Fitting a helical minibinder to a universal stress protein

How can a small protein cover exposed hydrophobic side chains while satisfying the charges and backbone groups around them? That is the problem posed by this site on a universal stress protein from Methylomonas. Its loops present Phe40, Leu41, Phe91, Ile121 and Phe124, with acidic Asp43 nearby, while its helices carry Tyr129 and the positively charged Arg97 and Arg132.

The target sequence: MKRTIFIPTDFSEASLGLVAHTLLLAGDDEIEIVLTHCFFLTDSIVELLFFDKDELFKSLKTRQFNTAFRALRKKYSQVKVVFRWEIFTGFTQAAFRNFVSGNRITEAIIPQPYFQLTHAIGNFDPTPYVRRSRLPVAVVSHYAYLMA

The starting binder: NEELEKIEDEIMKIAGMIMEKLIKYILKKLGGKTAEKLIKKLTKAYNKFSDEVTKIFDEIEEEIEKNQ

In silico complex, binder last:
């Protein structure tokens, strides 16, 4: 069975510690990581501010973030992984279930504590939705240390 | 509990719609770094609100189970 793993990000370098954790434990598994910006505004606000999803991601993916991400991919180049970037723009458990189904997500990672929210406008903590989603969930503490 | 979850979802939907309306207003009136700073503060407030709502609804569900 293919593993499709939901991982939230606020586009901080520290948030990539969740990815590092997942890659460290992947072994020989073939995995897909869905890096998700949980954005509490609707798609209409995204279009107003950014024209489209790709422009939003360009604005949030800083040079520092991209450099850290490339280093991470190089460090774990032996892992069979595909990365996909998504925005979750819902306010409800039902919306999150639809996101999970539409993206074929089979398991989730959540940070504890959640991110500082200093870098990504509109980012919200999806933990309540993830915990209530009936997905297998791993809680990762000290994720920032994995990027050190 | 499907009905309790639906009630919680309605609360969060209304809060989200109000926050979106406020953010659109801020962007229209201010723009730039001032709008960004205020929207970041609103995001933090929304996250705190969402967290508290979740805790309350978890407690409600727990109390219902205790009395069944």
């Amino acid at each position: 069975m293919k593993r499709t793993i939901f991982i939230p990000t606020d586009f901080s370098e520290a948030s990539l510690g969740l990815v590092a954790h997942t890659l460290l434990l992947a072994g020989d598994d073939e995995i897909e990581i869905v890096l998700t910006h949980c954005f509490f505004l609707t798609d209409s606000i995204v279009e107003l501010l950014f024209f489209d999803k790709d422009e939003l991601f360009k604005s949030l993916k800083t040079r520092q973030f991209n450099t850290a991400f490339r280093a991470l991919r190089k460090k774990y180049s032996q892992v069979k992984v595909v990365f996909r970037w998504e925005i979750f723009t819902g306010f409800t458990q039902a919306a999150f279930r639809n996101f999970v189904s539409g993206n074929r997500i089979t398991e989730a990672i959540i940070p504890q504590p959640y991110f500082q929210l200093t870098h990504a406008i509109g980012n919200f903590d999806p933990t309540p939705y993830v915990r209530r989603s009936r997905l297998p969930v791993a809680v990762v503490s000290h994720y920032a240390y994995l990027m050190a | 509990n499907e009905e309790l979850e639906k009630i919680e979802d309605e609360i969060m939907k209304i809060a989200g719609m109000i926050m979106e309306k406020l953010i659109k207003y801020i962007l229209k009136k201010l723009g730039g770094k001032t709008a960004e700073k205020l929207i970041k503060k609103l995001t933090k407030a929304y996250n705190k609100f969402s967290d508290e709502v979740t805790k309350i609804f978890d407690e409600i569900e727990e109390e219902i189970e205790k009395n069944q």

All structures and binding effects described here are predicted by computer, not measured in a laboratory.

The starting binder lays two helices across the site. On the first, Glu5 and Glu8 pair with the target's Arg97 and Arg132, and Glu20 and Ile23 meet the loop around Leu41. On the second, Thr43 and Tyr46 rest against the target's Phe40, and Asp58 pairs with Arg132. Each trial mutates the best design so far, called the parent, and is compared with it.

What does Glu5Phe do, near the start of the binder's first helix? It is predicted to impair binding. In the parent, Glu5 lies against the target's Gln93 and forms a salt bridge with Arg97. Phenylalanine has no charge to offer that arginine, which may be why the variant finds no reliable binding position.

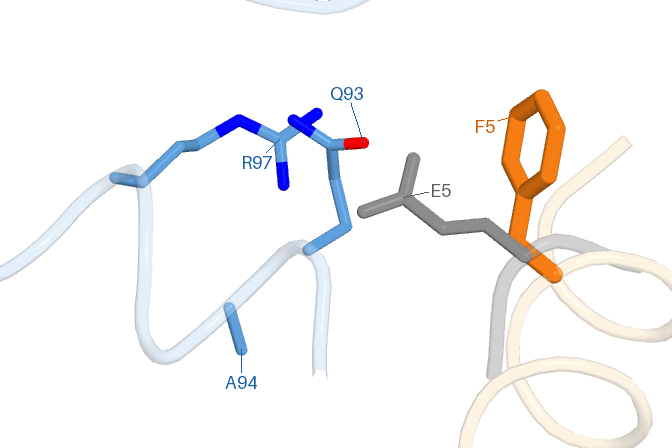
Glu5Phe is overlaid on the parent's pose near the target's Gln93 and Arg97, with the old side chain gray, the new one orange and target residues blue, as in all close-ups. Each close-up shows one of several predicted models, with close polar atoms joined by dashes; only those that persist from model to model count as bonds in the text.

How does the binder take Met12Val, two turns along the same helix? The variant is predicted to bind more weakly, and its placement is uncertain. Met12 only grazes the target's Phe91 and Tyr129, so contacts explain little. Valine is shorter and branches next to the backbone, which may suit the helix less well.

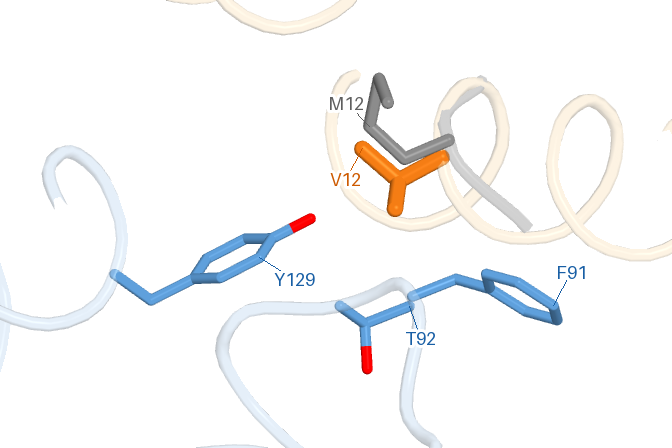
Met12Val is overlaid on the parent's pose near the target's Phe91, Thr92 and Tyr129.

What follows from Ile23Gln, further down the first helix? This mutation is predicted to be damaging. Ile23 nestles against the target's Phe40 and Leu41, whereas the glutamine variant has no dependable docked structure. A polar amide is probably a poor partner for these oily side chains.

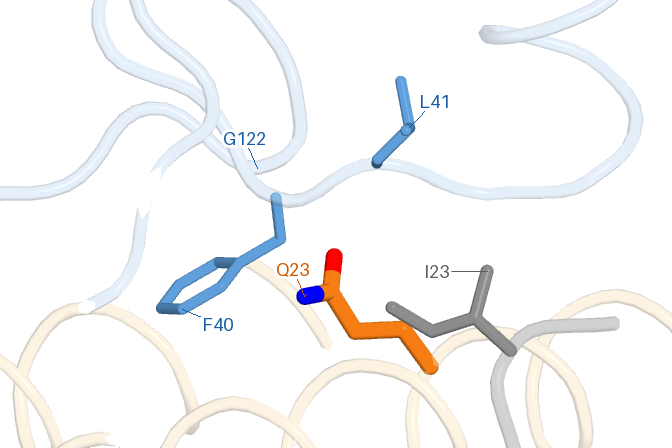
Ile23Gln is shown with the target's Phe40, Leu41 and Gly122.

And Met12Ile, a hydrophobic replacement similar in size to methionine? It is predicted to impair binding. Methionine's light touch on the target's Phe91 and Tyr129 again gives way to an uncertain placement. Isoleucine shares valine's branching, so shape or flexibility may matter here more than hydrophobicity alone.

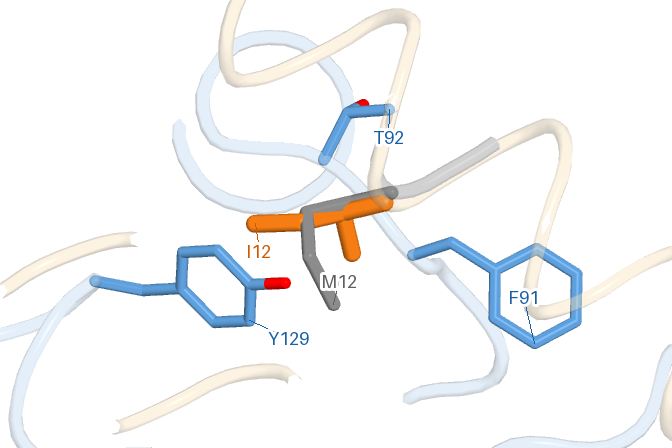
Met12Ile is overlaid on the parent's pose near the target's Phe91, Thr92 and Tyr129.

What happens when Glu20Gln removes a charge from the first helix? The design is predicted to bind much more tightly, and it becomes the parent. Glu20 lies against the target's Leu41, Thr42 and Ile45 and hydrogen-bonds to Thr42. Gln20 instead settles among Phe40, Leu41 and Phe91 and hydrogen-bonds to the Leu41 backbone. A neutral amide is likely easier to bury here than a carboxylate, and it can donate a hydrogen bond. Nearby, the binder's Met17 gains the target's Phe91 and Lys24 moves from Ile45 to Asp43, while Leu27 leaves Leu49.

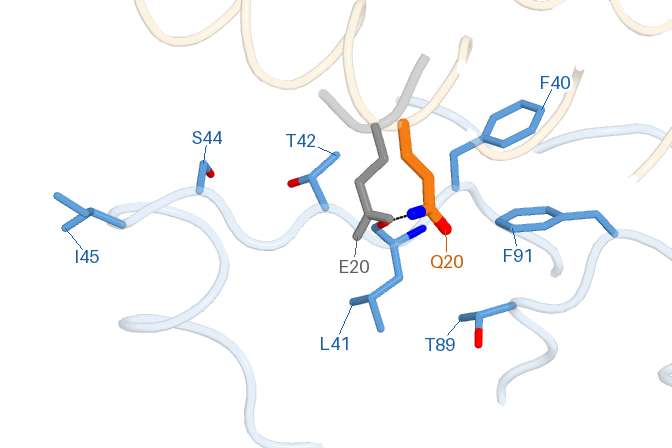
Glu20Gln is shown with the target's Phe40, Leu41, Thr42, Ile45 and Phe91.

How does the pair Met12Ala/Gly16Glu fare on neighboring turns of that helix? It is predicted to be severely damaging, leaving no trustworthy model of the complex. Met12 brushes the target's Phe91 and Tyr129, and Gly16 brushes Phe40 and Phe91. Alanine removes hydrophobic bulk, while glutamate may force size and charge into a tight aromatic space. Either or both could be responsible.

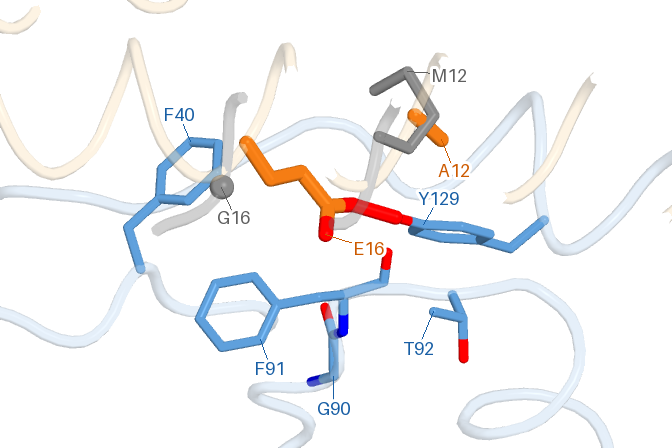
Met12Ala/Gly16Glu is shown with the target's Phe40, Phe91 and Tyr129.

What about Lys40Leu, on the binder's second helix? Weaker binding is predicted. Lys40 hydrogen-bonds to the backbone of the target's Thr118, while leucine simply rests against Leu117 and Thr118. Far away, the binder's Glu5 loses its salt bridge with Arg97 and Asp9 its hydrogen bond to the Ala94 backbone. The added hydrophobic contact apparently fails to repay these polar losses.

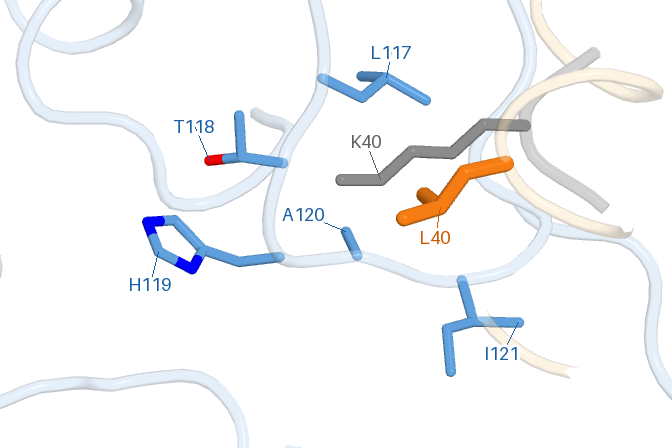
Lys40Leu is shown with the target's Leu117, Thr118 and Ile121.

What comes of Lys24Arg, an exchange of positive side chains on the first helix? It is predicted to improve binding and is carried forward. Arg24 keeps lysine's salt bridge with the target's Asp43 and also touches Ser44. The binder's Lys21 now pairs with Asp43 too, while Gln20 shifts toward it, away from the side chains of Phe40 and Leu41. Arginine's longer reach and broad charged tip may help organize this polar cluster.

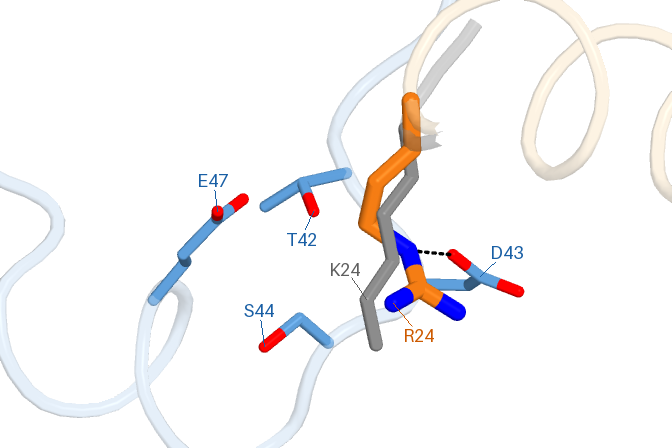
Lys24Arg is shown with the target's Thr42, Asp43 and Ser44.

How does the second helix respond to Glu36Asn/Phe57Leu? The variant is predicted to bind far more weakly. Asn36 meets the target's Ile121 just as Glu36 does, and Leu57 gives up only a glancing contact with Arg132. At a distance, the binder's Glu5 loses Arg97 and Asp9 loses its bond to the Ala94 backbone. The local contacts hardly explain so large an effect, and neither mutation can be singled out.

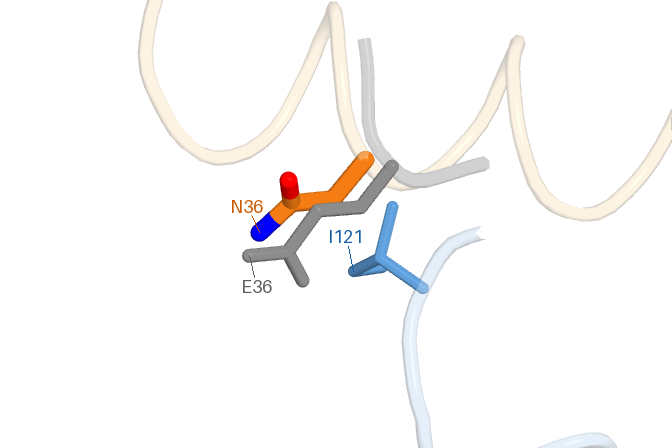
Glu36Asn, from the double mutant, is shown with the target's Ile121.

What does an aromatic ring do late in the second helix, in Thr54Phe? It is predicted to impair binding. Phe54 keeps threonine's contacts with the target's Pro128 and Arg132, including a backbone hydrogen bond, and adds Tyr129. Across the interface, however, the binder's Lys21 loses its salt bridge with Asp43 and Arg24 leaves Ser44. The larger ring may shift this parent enough to offset the local gain.

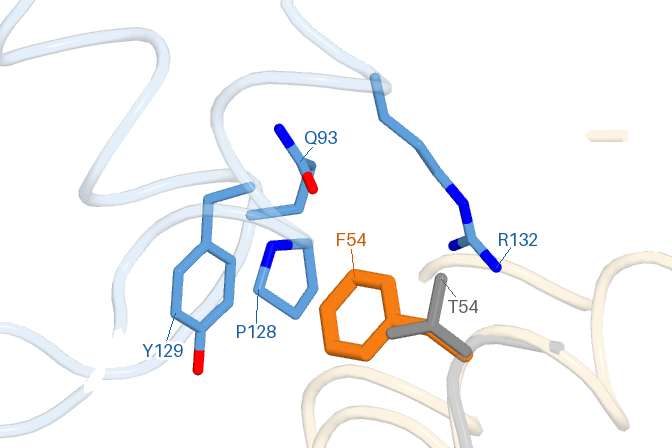
Thr54Phe is shown with the target's Pro128, Tyr129 and Arg132.

What if Thr43Val swaps a hydroxyl for a methyl group midway along that helix? The swap is predicted to be damaging. Thr43 touches the target's Phe124, and valine adds Phe40 and Gly122. Yet the binder's Gln20 loses its hydrogen bond to the Leu41 backbone, and Lys21 parts from Asp43. These polar losses seem to outweigh the extra packing.

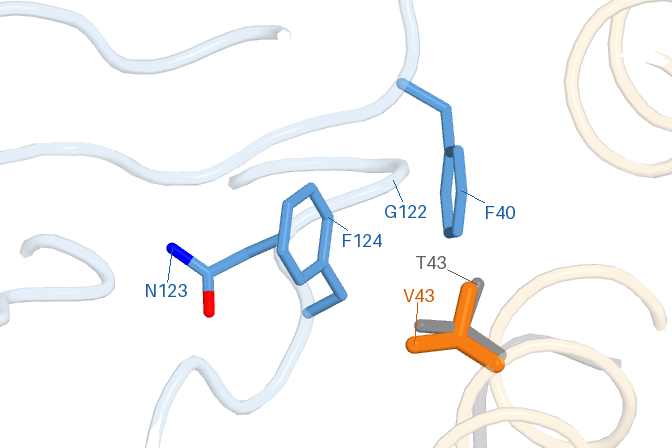
Thr43Val is shown with the target's Phe40, Gly122, Asn123 and Phe124.

Where does Glu5Trp lead, back at the start of the first helix? It is predicted to impair binding sharply. Tryptophan abandons the target's Gln93 and the salt bridge with Arg97, leaning on Arg132 instead. The bond from the binder's Asp9 to the Ala94 backbone and the pairing of Lys21 with Asp43 also disappear. As with phenylalanine, a ring appears to be a poor substitute for this charge.

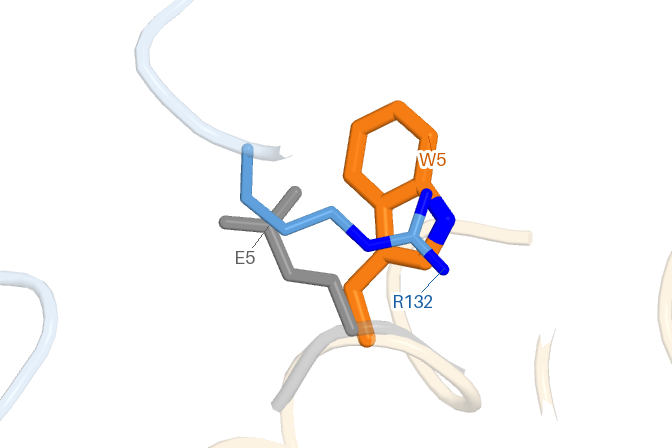
Glu5Trp is shown near the target's Arg132, with the parent laid onto the variant's pose.

What is the effect of Lys13Asn/Lys21His, which replaces two lysines on the first helix? Much weaker binding is predicted, with no convincing docked arrangement. Lys13 only skims the target's Phe91 and Thr92, while Lys21 pairs with Asp43. Histidine is mostly neutral and would probably lose that bridge, and asparagine tends to destabilize helices, but their effects cannot be separated here.

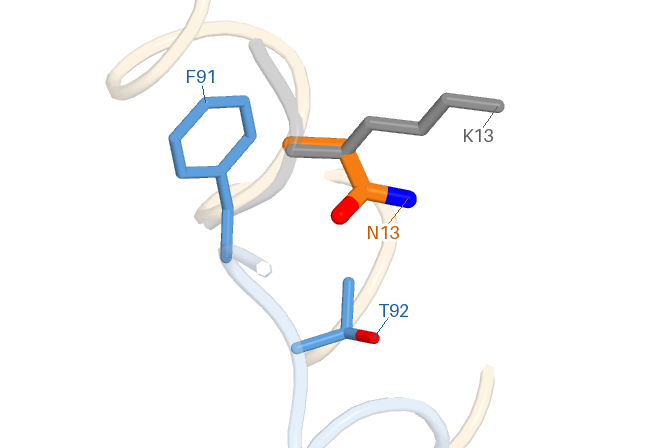
Lys13Asn, from the double mutant, is overlaid on the parent's pose near the target's Phe91 and Thr92.

And a small, uncharged residue on the same helix, with Arg24Val? This variant is predicted to bind more weakly. Valine touches the target's Thr42 but gives up Ser44 and the salt bridge with Asp43. The binder's Lys21 also lets go of Asp43, and Gln20 loses its bond to the Leu41 backbone. A long, positive side chain seems to support its neighbors as well.

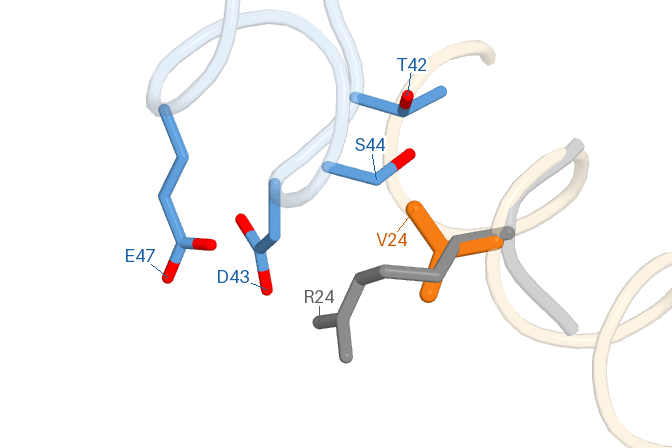
Arg24Val is shown with the target's Thr42, Asp43 and Ser44.

What does Tyr46Trp/Thr54Phe make of the second helix? The pair is predicted to be advantageous, and both mutations enter the parent. Trp46 keeps tyrosine's contacts with the target's Phe40 and Phe124 and adds a hydrogen bond to Tyr129. Phe54 lies against Pro128, Tyr129 and Arg132, though without the backbone hydrogen bond, and the binder's Glu5 and Asp9 leave Gln93. Since Thr54Phe alone is predicted to be damaging in the same parent, tryptophan makes the difference alongside it, perhaps by engaging Tyr129 from another side. Tyr46Trp alone is untested.

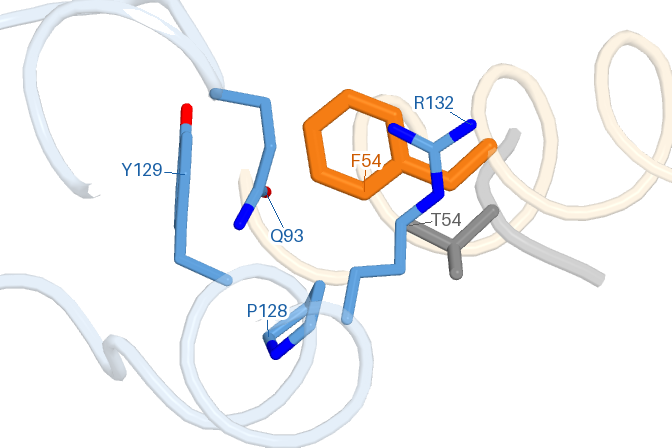
Thr54Phe, from the double mutant, is shown with the target's Pro128, Tyr129 and Arg132.

How does Ile39Thr play out, earlier in that helix? It is predicted to be tolerated, leaving binding about the same, and is not kept. Threonine touches the target's Ile121 as isoleucine does, though the binder's Arg24 loses Thr42. This contact apparently accepts a smaller, more polar branched side chain.

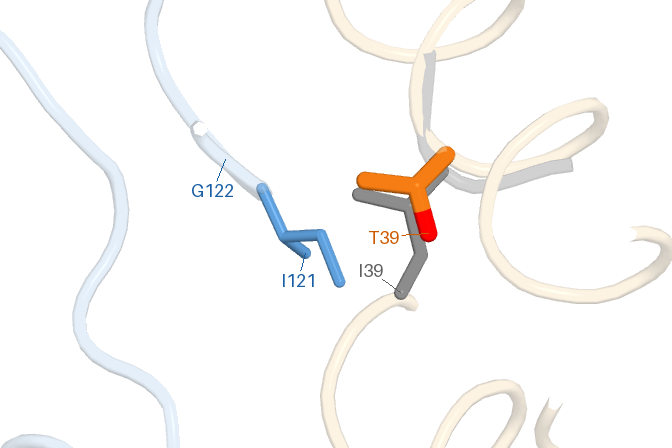
Ile39Thr is shown with the target's Ile121 and Gly122.

What happens when Phe54Met trades the ring for a flexible chain? The variant is predicted to bind far more weakly. Met54 reaches the same target residues, Pro128, Tyr129 and Arg132, but the binder's Trp46 loses its hydrogen bond to Tyr129 and Thr43 leaves Phe124. With tryptophan present, the rigid ring may help hold Tyr129 in position.

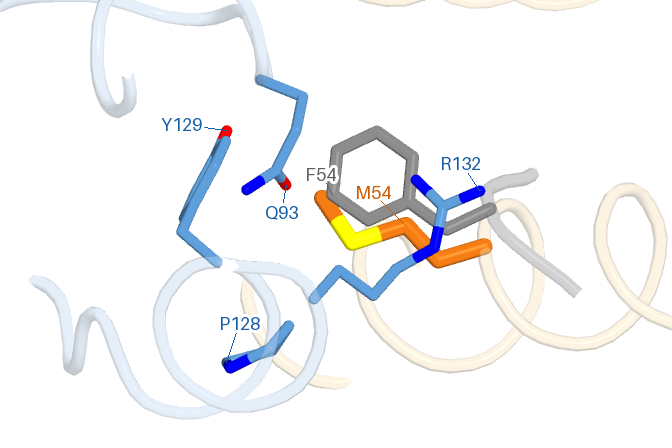
Phe54Met is shown with the target's Pro128, Tyr129 and Arg132.

The best design overall carries Glu20Gln/Lys24Arg/Tyr46Trp/Thr54Phe. It is predicted to bind much more tightly than the starting binder, with a confidently modelled interface.

Its sequence: NEELEKIEDEIMKIAGMIMQKLIRYILKKLGGKTAEKLIKKLTKAWNKFSDEVFKIFDEIEEEIEKNQ

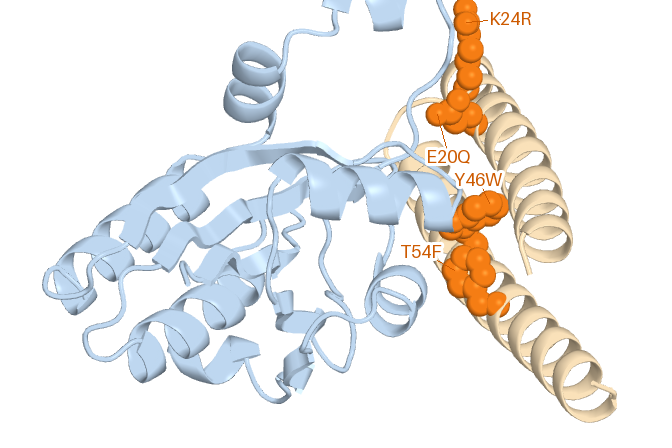
The final complex has the target in pale blue, the binder in pale orange and the mutated side chains as orange spheres.

So what does this target want from a binder? Around the target's Phe40, Leu41 and Phe91, the predictions favor hydrophobic Ile23 and neutral Gln20, which hydrogen-bonds to the backbone. Beside the target's Tyr129, they favor Trp46 and Phe54 together. Along the loop from Gly122 to Phe124 they prefer threonine to valine at binder position 43, while position 39 is more forgiving.

At the edges, the predictions favor Glu5 facing the target's Arg97, Lys40 rather than leucine, and Arg24 near Asp43, although that last salt bridge is absent from the final model. Glu8 and Asp58 pair with the target's Arg132 but remain untested. The predictions argue against rings at binder position 5, branched replacements for Met12, a polar amide at 23 and methionine at 54. Above all, they discourage adding hydrophobic contact at the expense of hydrogen bonds and salt bridges elsewhere in the interface.